User: Here is the target, a winged helix-turn-helix transcriptional regulator from Ornithinimicrobium pratense: MGGGRRELVLDPDRQLVLSGGRRAHLTPLEYDVLHALLVEPGRVRDYAELTEQVWGTRHVGEAAQVHSVVKRVRRKLDRIASPVQVQVVHGVGFRAVVQPVAAPTDESGHDQVKGQ

And the starting design, a 94-residue minibinder: MSKLRLIIDDIKIGDLIFVPNQVELDGKPVDYFNTFIFDKDDDDEVLYKIDYKITKKGKLDWKIKKIKGDPNKSLEKVLKDFKDFKKELKKELQ

Predicted starting complex, target first:
Amino acid sequence: MGGGRRELVLDPDRQLVLSGGRRAHLTPLEYDVLHALLVEPGRVRDYAELTEQVWGTRHVGEAAQVHSVVKRVRRKLDRIASPVQVQVVHGVGFRAVVQPVAAPTDESGHDQVKGQ
Amino acid sequence: MSKLRLIIDDIKIGDLIFVPNQVELDGKPVDYFNTFIFDKDDDDEVLYKIDYKITKKGKLDWKIKKIKGDPNKSLEKVLKDFKDFKKELKKELQ
């Protein structure tokens, strides 16, 4: 299936997440959090691991900041209809899951015409 | 941080949807492949994840990990559909 592949890109030079022709700007913290989760999809990254990797040191009192950054990342992933979702693993941390393509809803009046 | 590219396929086999994916960092594939497995009738909840490598001889080395699963859905059924998935995956990787 050569033509049916989906992708998501994190571009550090432009600070973007891109998928399906859509994009969202990521702050450096959002980029680093999402990057840390995506290098090994499905692996649970706990709060301390993310704090160390993203903030460079273990910061006392930064747990609320990790949750806040993840919340913003989740909103941006939703905004671009990302194939990736970030799941909360309660009491542990977070993981990235790659979702299947959604079943299409047929609407006969909404043809997409690609111009060239 | 490095540029990351996640490459994703969707393959429906039997009652399951397989979502194989691969990560590239700065244009180089990581030596790690995986697929998420969903029930076609409840594709909101991931059931299993398979981590795998393709050896130099082309053999799949894999480990299946339950993420969330129907306790009544046997591992044998998942592995049976995984056999067909391996055939599809080799076509996708060509």

Where do they meet?

Model: The binder's first strand pairs with a target strand, its L4, L6 and I8 making backbone hydrogen bonds to target L10, L8 and R6. The binder's N-terminus rests on the target helix around H35, while neighbouring binder strands cover the target's P41 loop and V97 to V101. These structures and all binding effects, however plausible, are computed rather than measured.

User: The first trial makes the binder mutations D10N, F38G and K49E. D10 salt-bridges target R6 and touches P100 and V101, F38 covers target Q99 and P100, and K49 hydrogen-bonds to target P41. Does this raise, lower or preserve binding?

Model: It lowers predicted binding sharply. E49 pairs with target R95, but N10 only grazes R6, G38 loses contact and the binder shifts. Losing both a charge pair and an aromatic ring probably outweighs the new bridge.

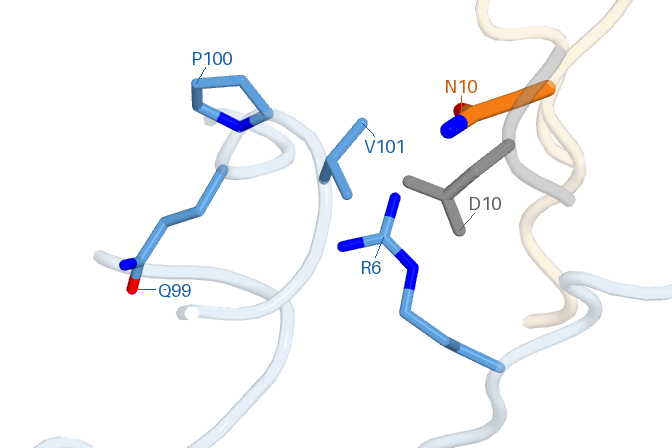
D10N beside target R6, P100 and V101, with the old side chain gray, the new one orange and target residues blue. The close-ups each come from a single predicted structure, whose polar contacts are dashed; the text counts only contacts that most of the models share.

User: Would L25A, F38Y and K49L mature affinity? The originals touch target V39, Q99/P100 and P41/G42, respectively.

Model: No, predicted affinity stays flat. Y38 hydrogen-bonds to the target backbone at V98, and binder N34 does so at P41, but A25 loses V39 and L49 keeps only G42. Gains and losses may cancel.

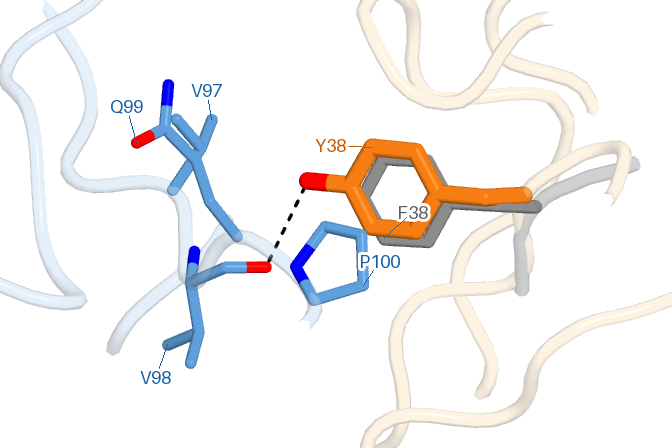
F38Y beside target V97 to P100.

User: Binder M1 lies against target Y31, D32 and H35. Relative to the current lead, would M1H raise or lower binding?

Model: Neither, the prediction suggests. Histidine leaves H35 but keeps Y31 and D32, apparently an adequate substitute.

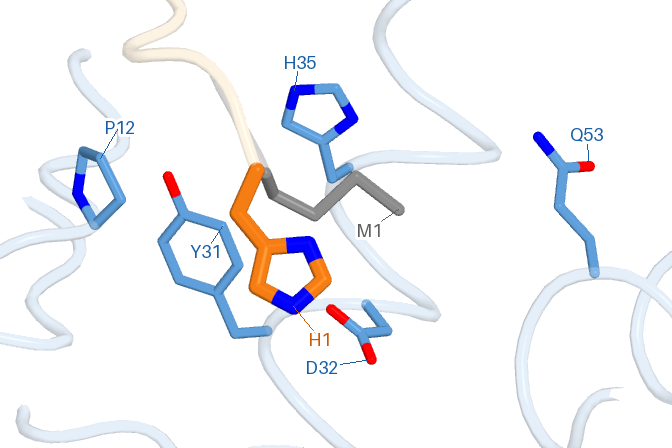
M1H beside target Y31, D32 and H35.

User: Imagine I7P, V23L and D61L. I7 touches target R5, V23 touches target P41, and D61 has no lasting contact. How would affinity compare?

Model: Predicted affinity is far lower, with no reliable placement of the binder. Proline lacks an amide hydrogen and could distort the pairing strand, though its effect is not isolated.

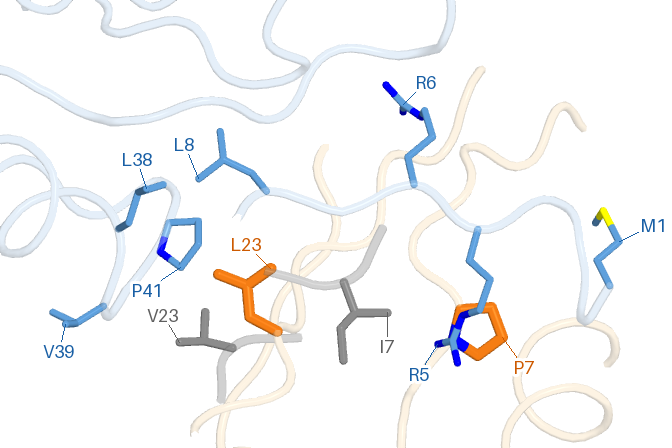
V23L and I7P overlaid on the earlier design's pose, near target R5, R6 and P41.

User: Binder N34 only brushes target P41. Would N34P tighten or loosen the grip?

Model: Loosen it greatly, as modelled. P34 loses contact and the binder shifts, giving up its S2 hydrogen bond to target H35 and some packing at V98 and P100. Proline may bend the third strand, with distant effects.

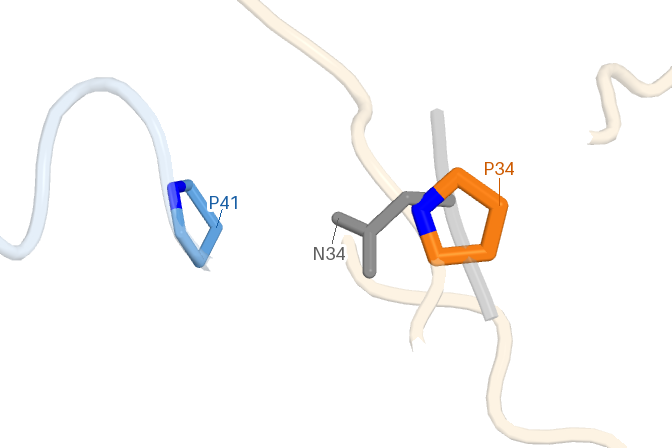
N34P beside target P41.

User: Does N34Q, at that same light contact, improve affinity?

Model: No, expected affinity is steady. Glutamine rests more fully against target P41, which seems to add little.

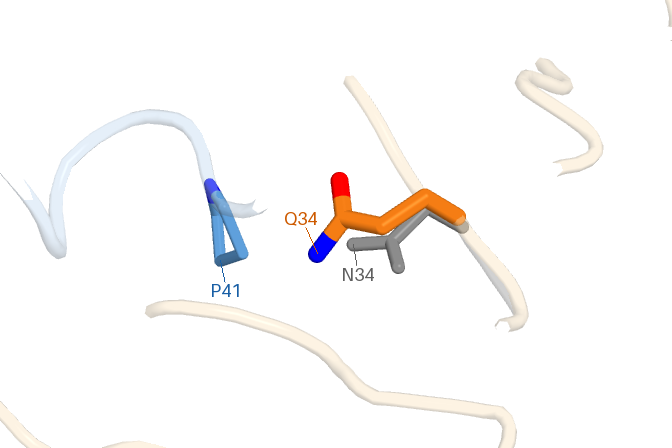
N34Q beside target P41.

User: What do M1F, R5V and F38V do to binding? M1 meets the target helix, binder R5 salt-bridges target E7 and touches V9, and F38 covers target Q99 and P100.

Model: They lower predicted binding severely. No trustworthy bound arrangement emerges, so contacts cannot show which mutation is responsible.

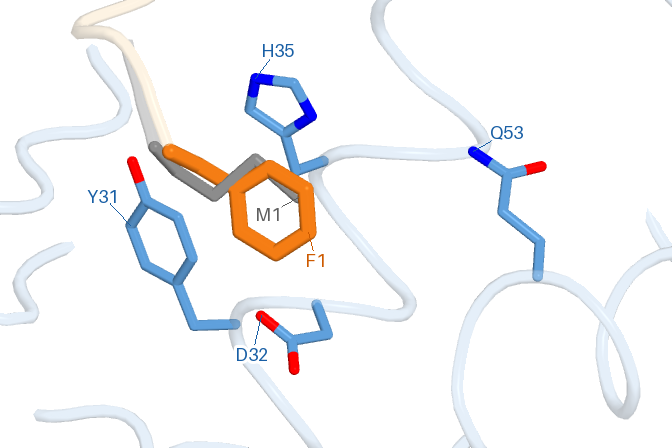
M1F beside target Y31, D32 and H35.

User: Binder L6 pairs with target L8 through its backbone. Is L6K affinity-maturing?

Model: No, computed affinity erodes badly, and the binder's position becomes uncertain. Lysine may bring an unwelcome charge near the target's hydrophobic L8, L38 and V84.

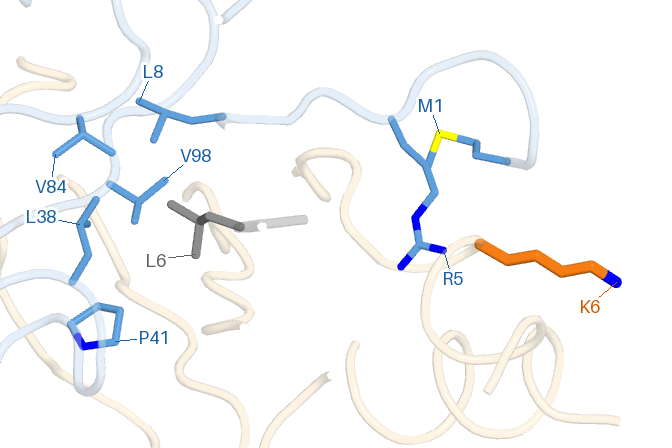
L6K overlaid on the earlier design's pose, near target L8, L38 and V84.

User: Would L6Y, also opposite target L8, raise or lower binding?

Model: A steep drop is predicted, again without a dependable pose. Tyrosine is uncharged, so size or shape probably matters too.

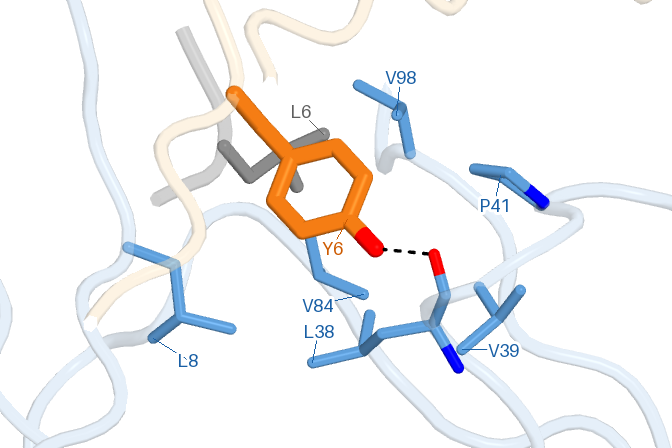
L6Y beside target L8, L38 and V84.

User: Binder Y32 touches target E40 and hydrogen-bonds to the P41 backbone. How would a version with Y32H compare?

Model: Its modelled affinity is comparable. H32 keeps E40, and binder N34 takes up a bond to P41, perhaps replacing the lost one.

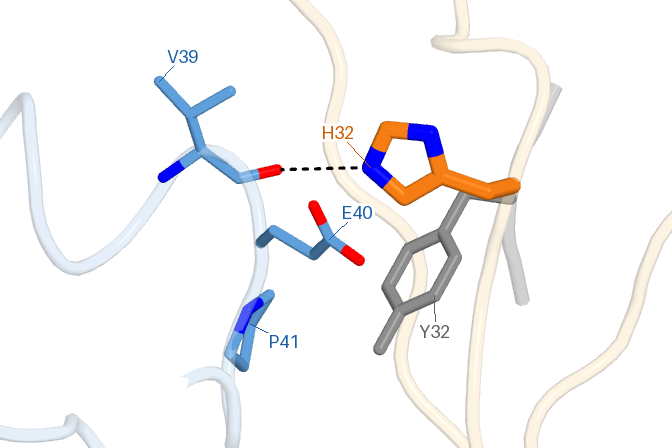
Y32H beside target V39, E40 and P41.

User: Would R5I, I11W and N34R tighten or loosen the grip? Binder R5 engages target E7 and V9, I11 has no stable partner, and N34 skims target P41.

Model: Neither, by prediction. I5 keeps V9 but loses the E7 salt bridge, and W11 only grazes target M1. R34 bridges to target E40 and bonds to the P41 backbone, possibly compensating.

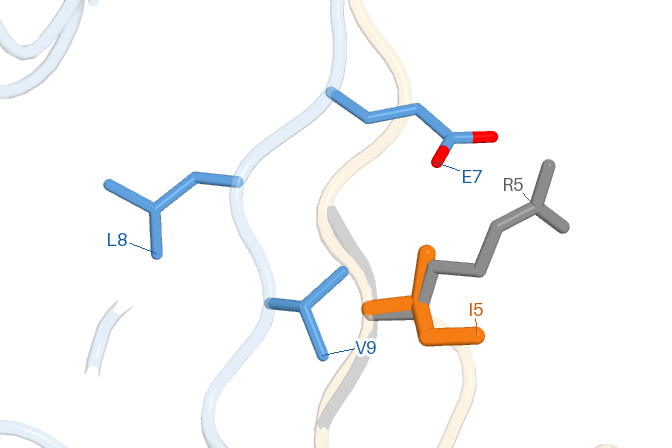
R5I beside target E7, L8 and V9.

User: Does L6A, trimming the partner of target L8, improve affinity?

Model: No, predicted affinity plunges, with no convincing complex. Since lysine, tyrosine and alanine all fare badly, leucine's hydrophobic shape probably supports either the interface or the binder's own fold.

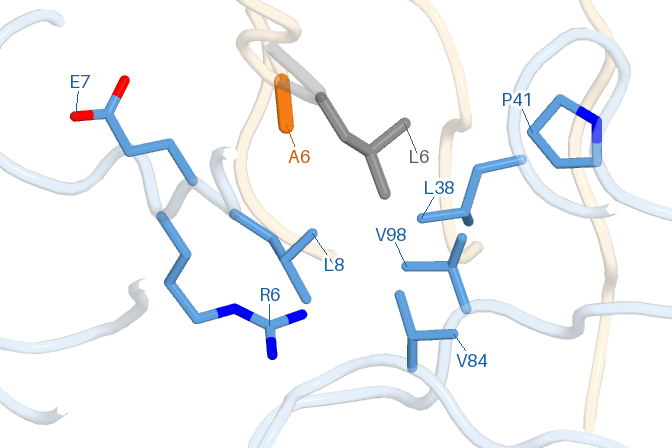
L6A overlaid on the earlier design's pose, near target L8, L38 and V84.

User: Do F38V, D43S and E92V raise, lower or preserve binding? F38 covers target Q99 and P100, D43 touches P100, and E92 brushes target M1 and R5.

Model: They preserve predicted binding. V38 still meets P100, which may suffice, while S43 and V92 make only glancing contacts. F38V alone therefore seems unlikely to explain the drop with M1F and R5V.

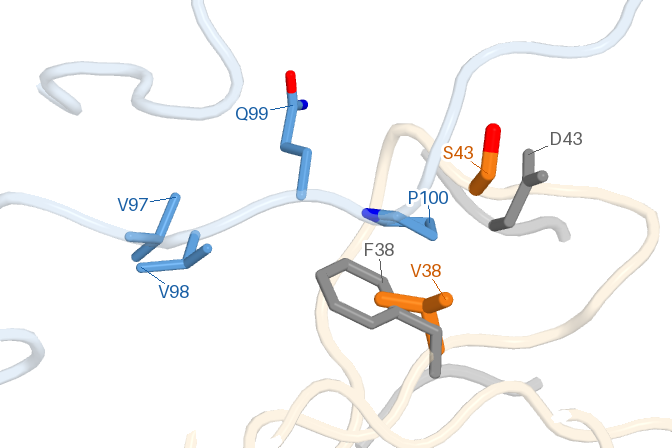
F38V and D43S beside target V97 to P100.

User: Would K3R, F38Y and D43T mature affinity? K3 lies against target V9 and P12, F38 against Q99 and P100, and D43 against P100.

Model: Yes, predicted affinity improves, and this variant replaces the starting design as the current lead. R3 salt-bridges target D11, T43 keeps P100, and Y38 and binder N34 hydrogen-bond to the target backbone at V98 and P41. Both bonds appeared earlier without a net gain, which hints at the salt bridge, but no mutation is isolated.

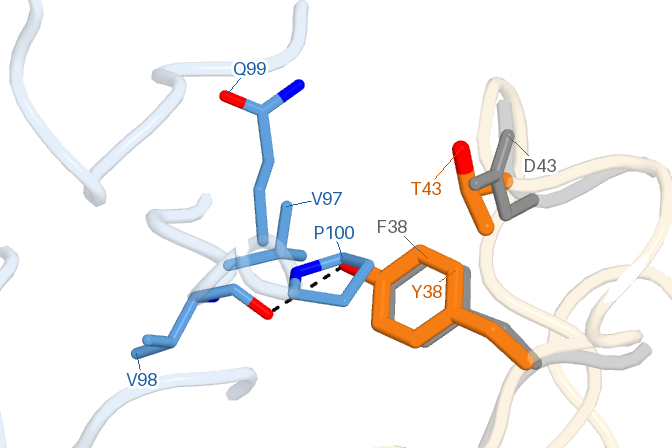
F38Y and D43T beside target V97 to P100.

User: On this current lead, M1 still touches target Y31, D32 and H35. Would M1H raise or lower binding?

Model: Raise it, as computed, so it is carried forward. H1 rests on Y31 and D32 and now hydrogen-bonds to D32, although binder Y32 loses its bond to target P41. The D32 bond was absent from the earlier M1H trial and may explain the difference.

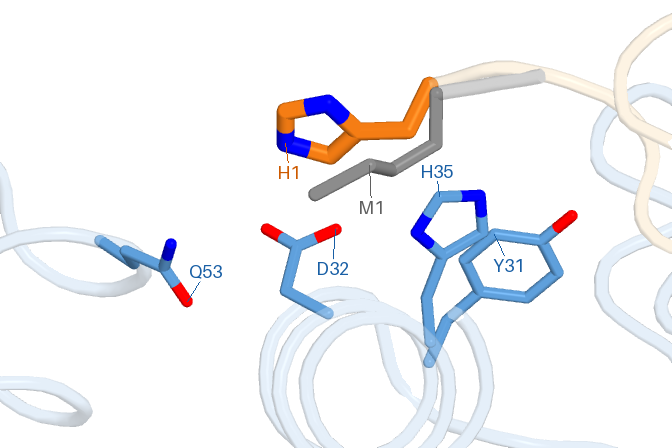
M1H beside target Y31, D32 and H35.

User: Imagine adding I7P, D42N and K73V. Only I7 has a steady contact, with target R5. How would affinity compare?

Model: Expected affinity is far lower, and the binder cannot be placed reliably. Both trials containing I7P end this way, strengthening the suspicion that proline disrupts the strand.

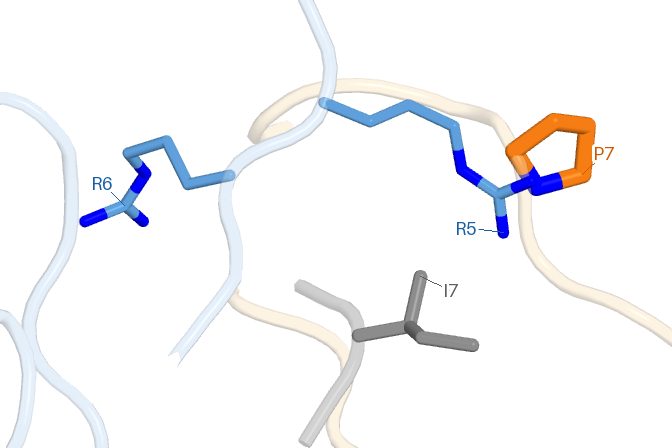
I7P overlaid on the earlier design's pose, near target R5 and R6.

User: With N34 lightly touching target P41, would N34P tighten or loosen the current lead's grip?

Model: Loosen it, in the prediction, though less drastically than before. P34 rests on P41 and binder Y32 regains its bond there, so the contacts do not explain the loss. Backbone strain remains plausible.

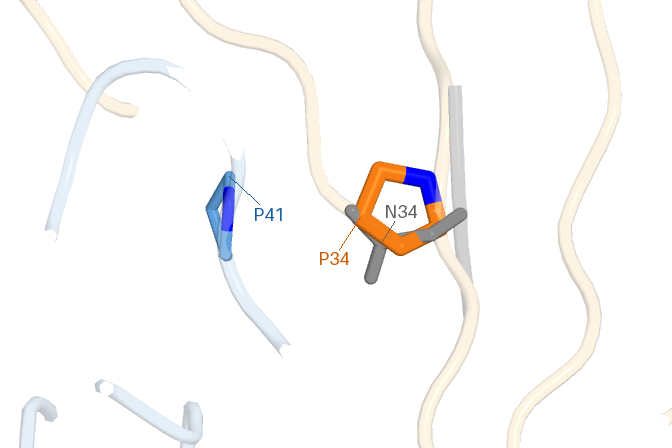
N34P beside target P41.

User: Do L4V, I8L and Y38L improve affinity? L4 nestles among target L10, H35, L38 and V39, I8 touches target R6, P83 and V98, and Y38 spans target V98 to P100.

Model: No, modelled affinity drops. The strand pairing survives, but V4 no longer reaches target L38 or V39, binder L8 packs only against P83, and binder L38 merely grazes V98. Thinner packing probably outweighs the contacts gained elsewhere.

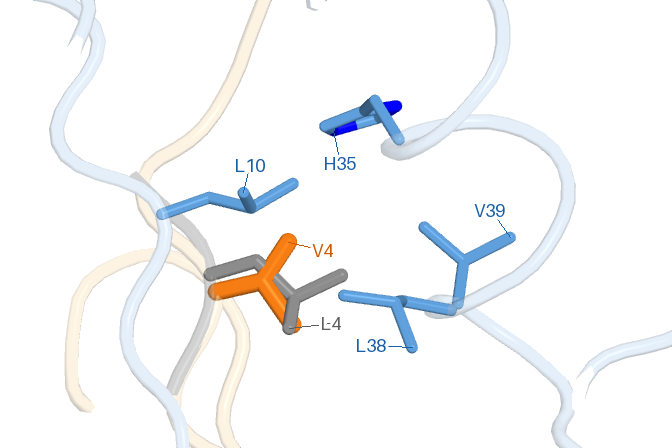
L4V beside target L10, H35, L38 and V39.

User: Which design is best overall, and what does this target want?

Model: The best predicted design carries M1H, K3R, F38Y and D43T: HSRLRLIIDDIKIGDLIFVPNQVELDGKPVDYFNTFIYDKDDTDEVLYKIDYKITKKGKLDWKIKKIKGDPNKSLEKVLKDFKDFKKELKKELQ

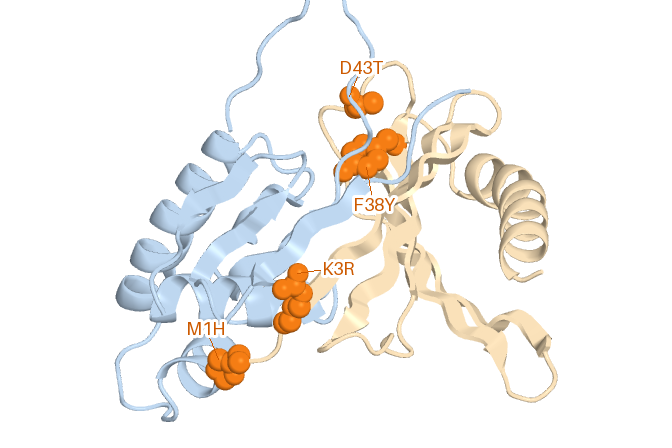
The final complex, with the target pale blue, the binder pale orange and side chains that differ from the start as orange spheres.

The predictions favor an intact first strand paired with target R6 to L10, bearing well-fitted aliphatic side chains. The evidence is clearest for binder L6, while support for L4 and I8 comes from combined mutations. They also favor polar partners around that core: binder H1 for target D32, R3 for D11 and probably D10 for R6. Binder position 38 seems to need a side chain that reaches target P100, with tyrosine adding a hydrogen bond to the V98 backbone.

Binder position 32 tolerates histidine, and 34 tolerates longer polar residues. The predictions disfavor proline at 34 and probably at 7, charged, aromatic or tiny replacements for L6, and combinations that strip packing from the target's helix and its V98 to P100 stretch.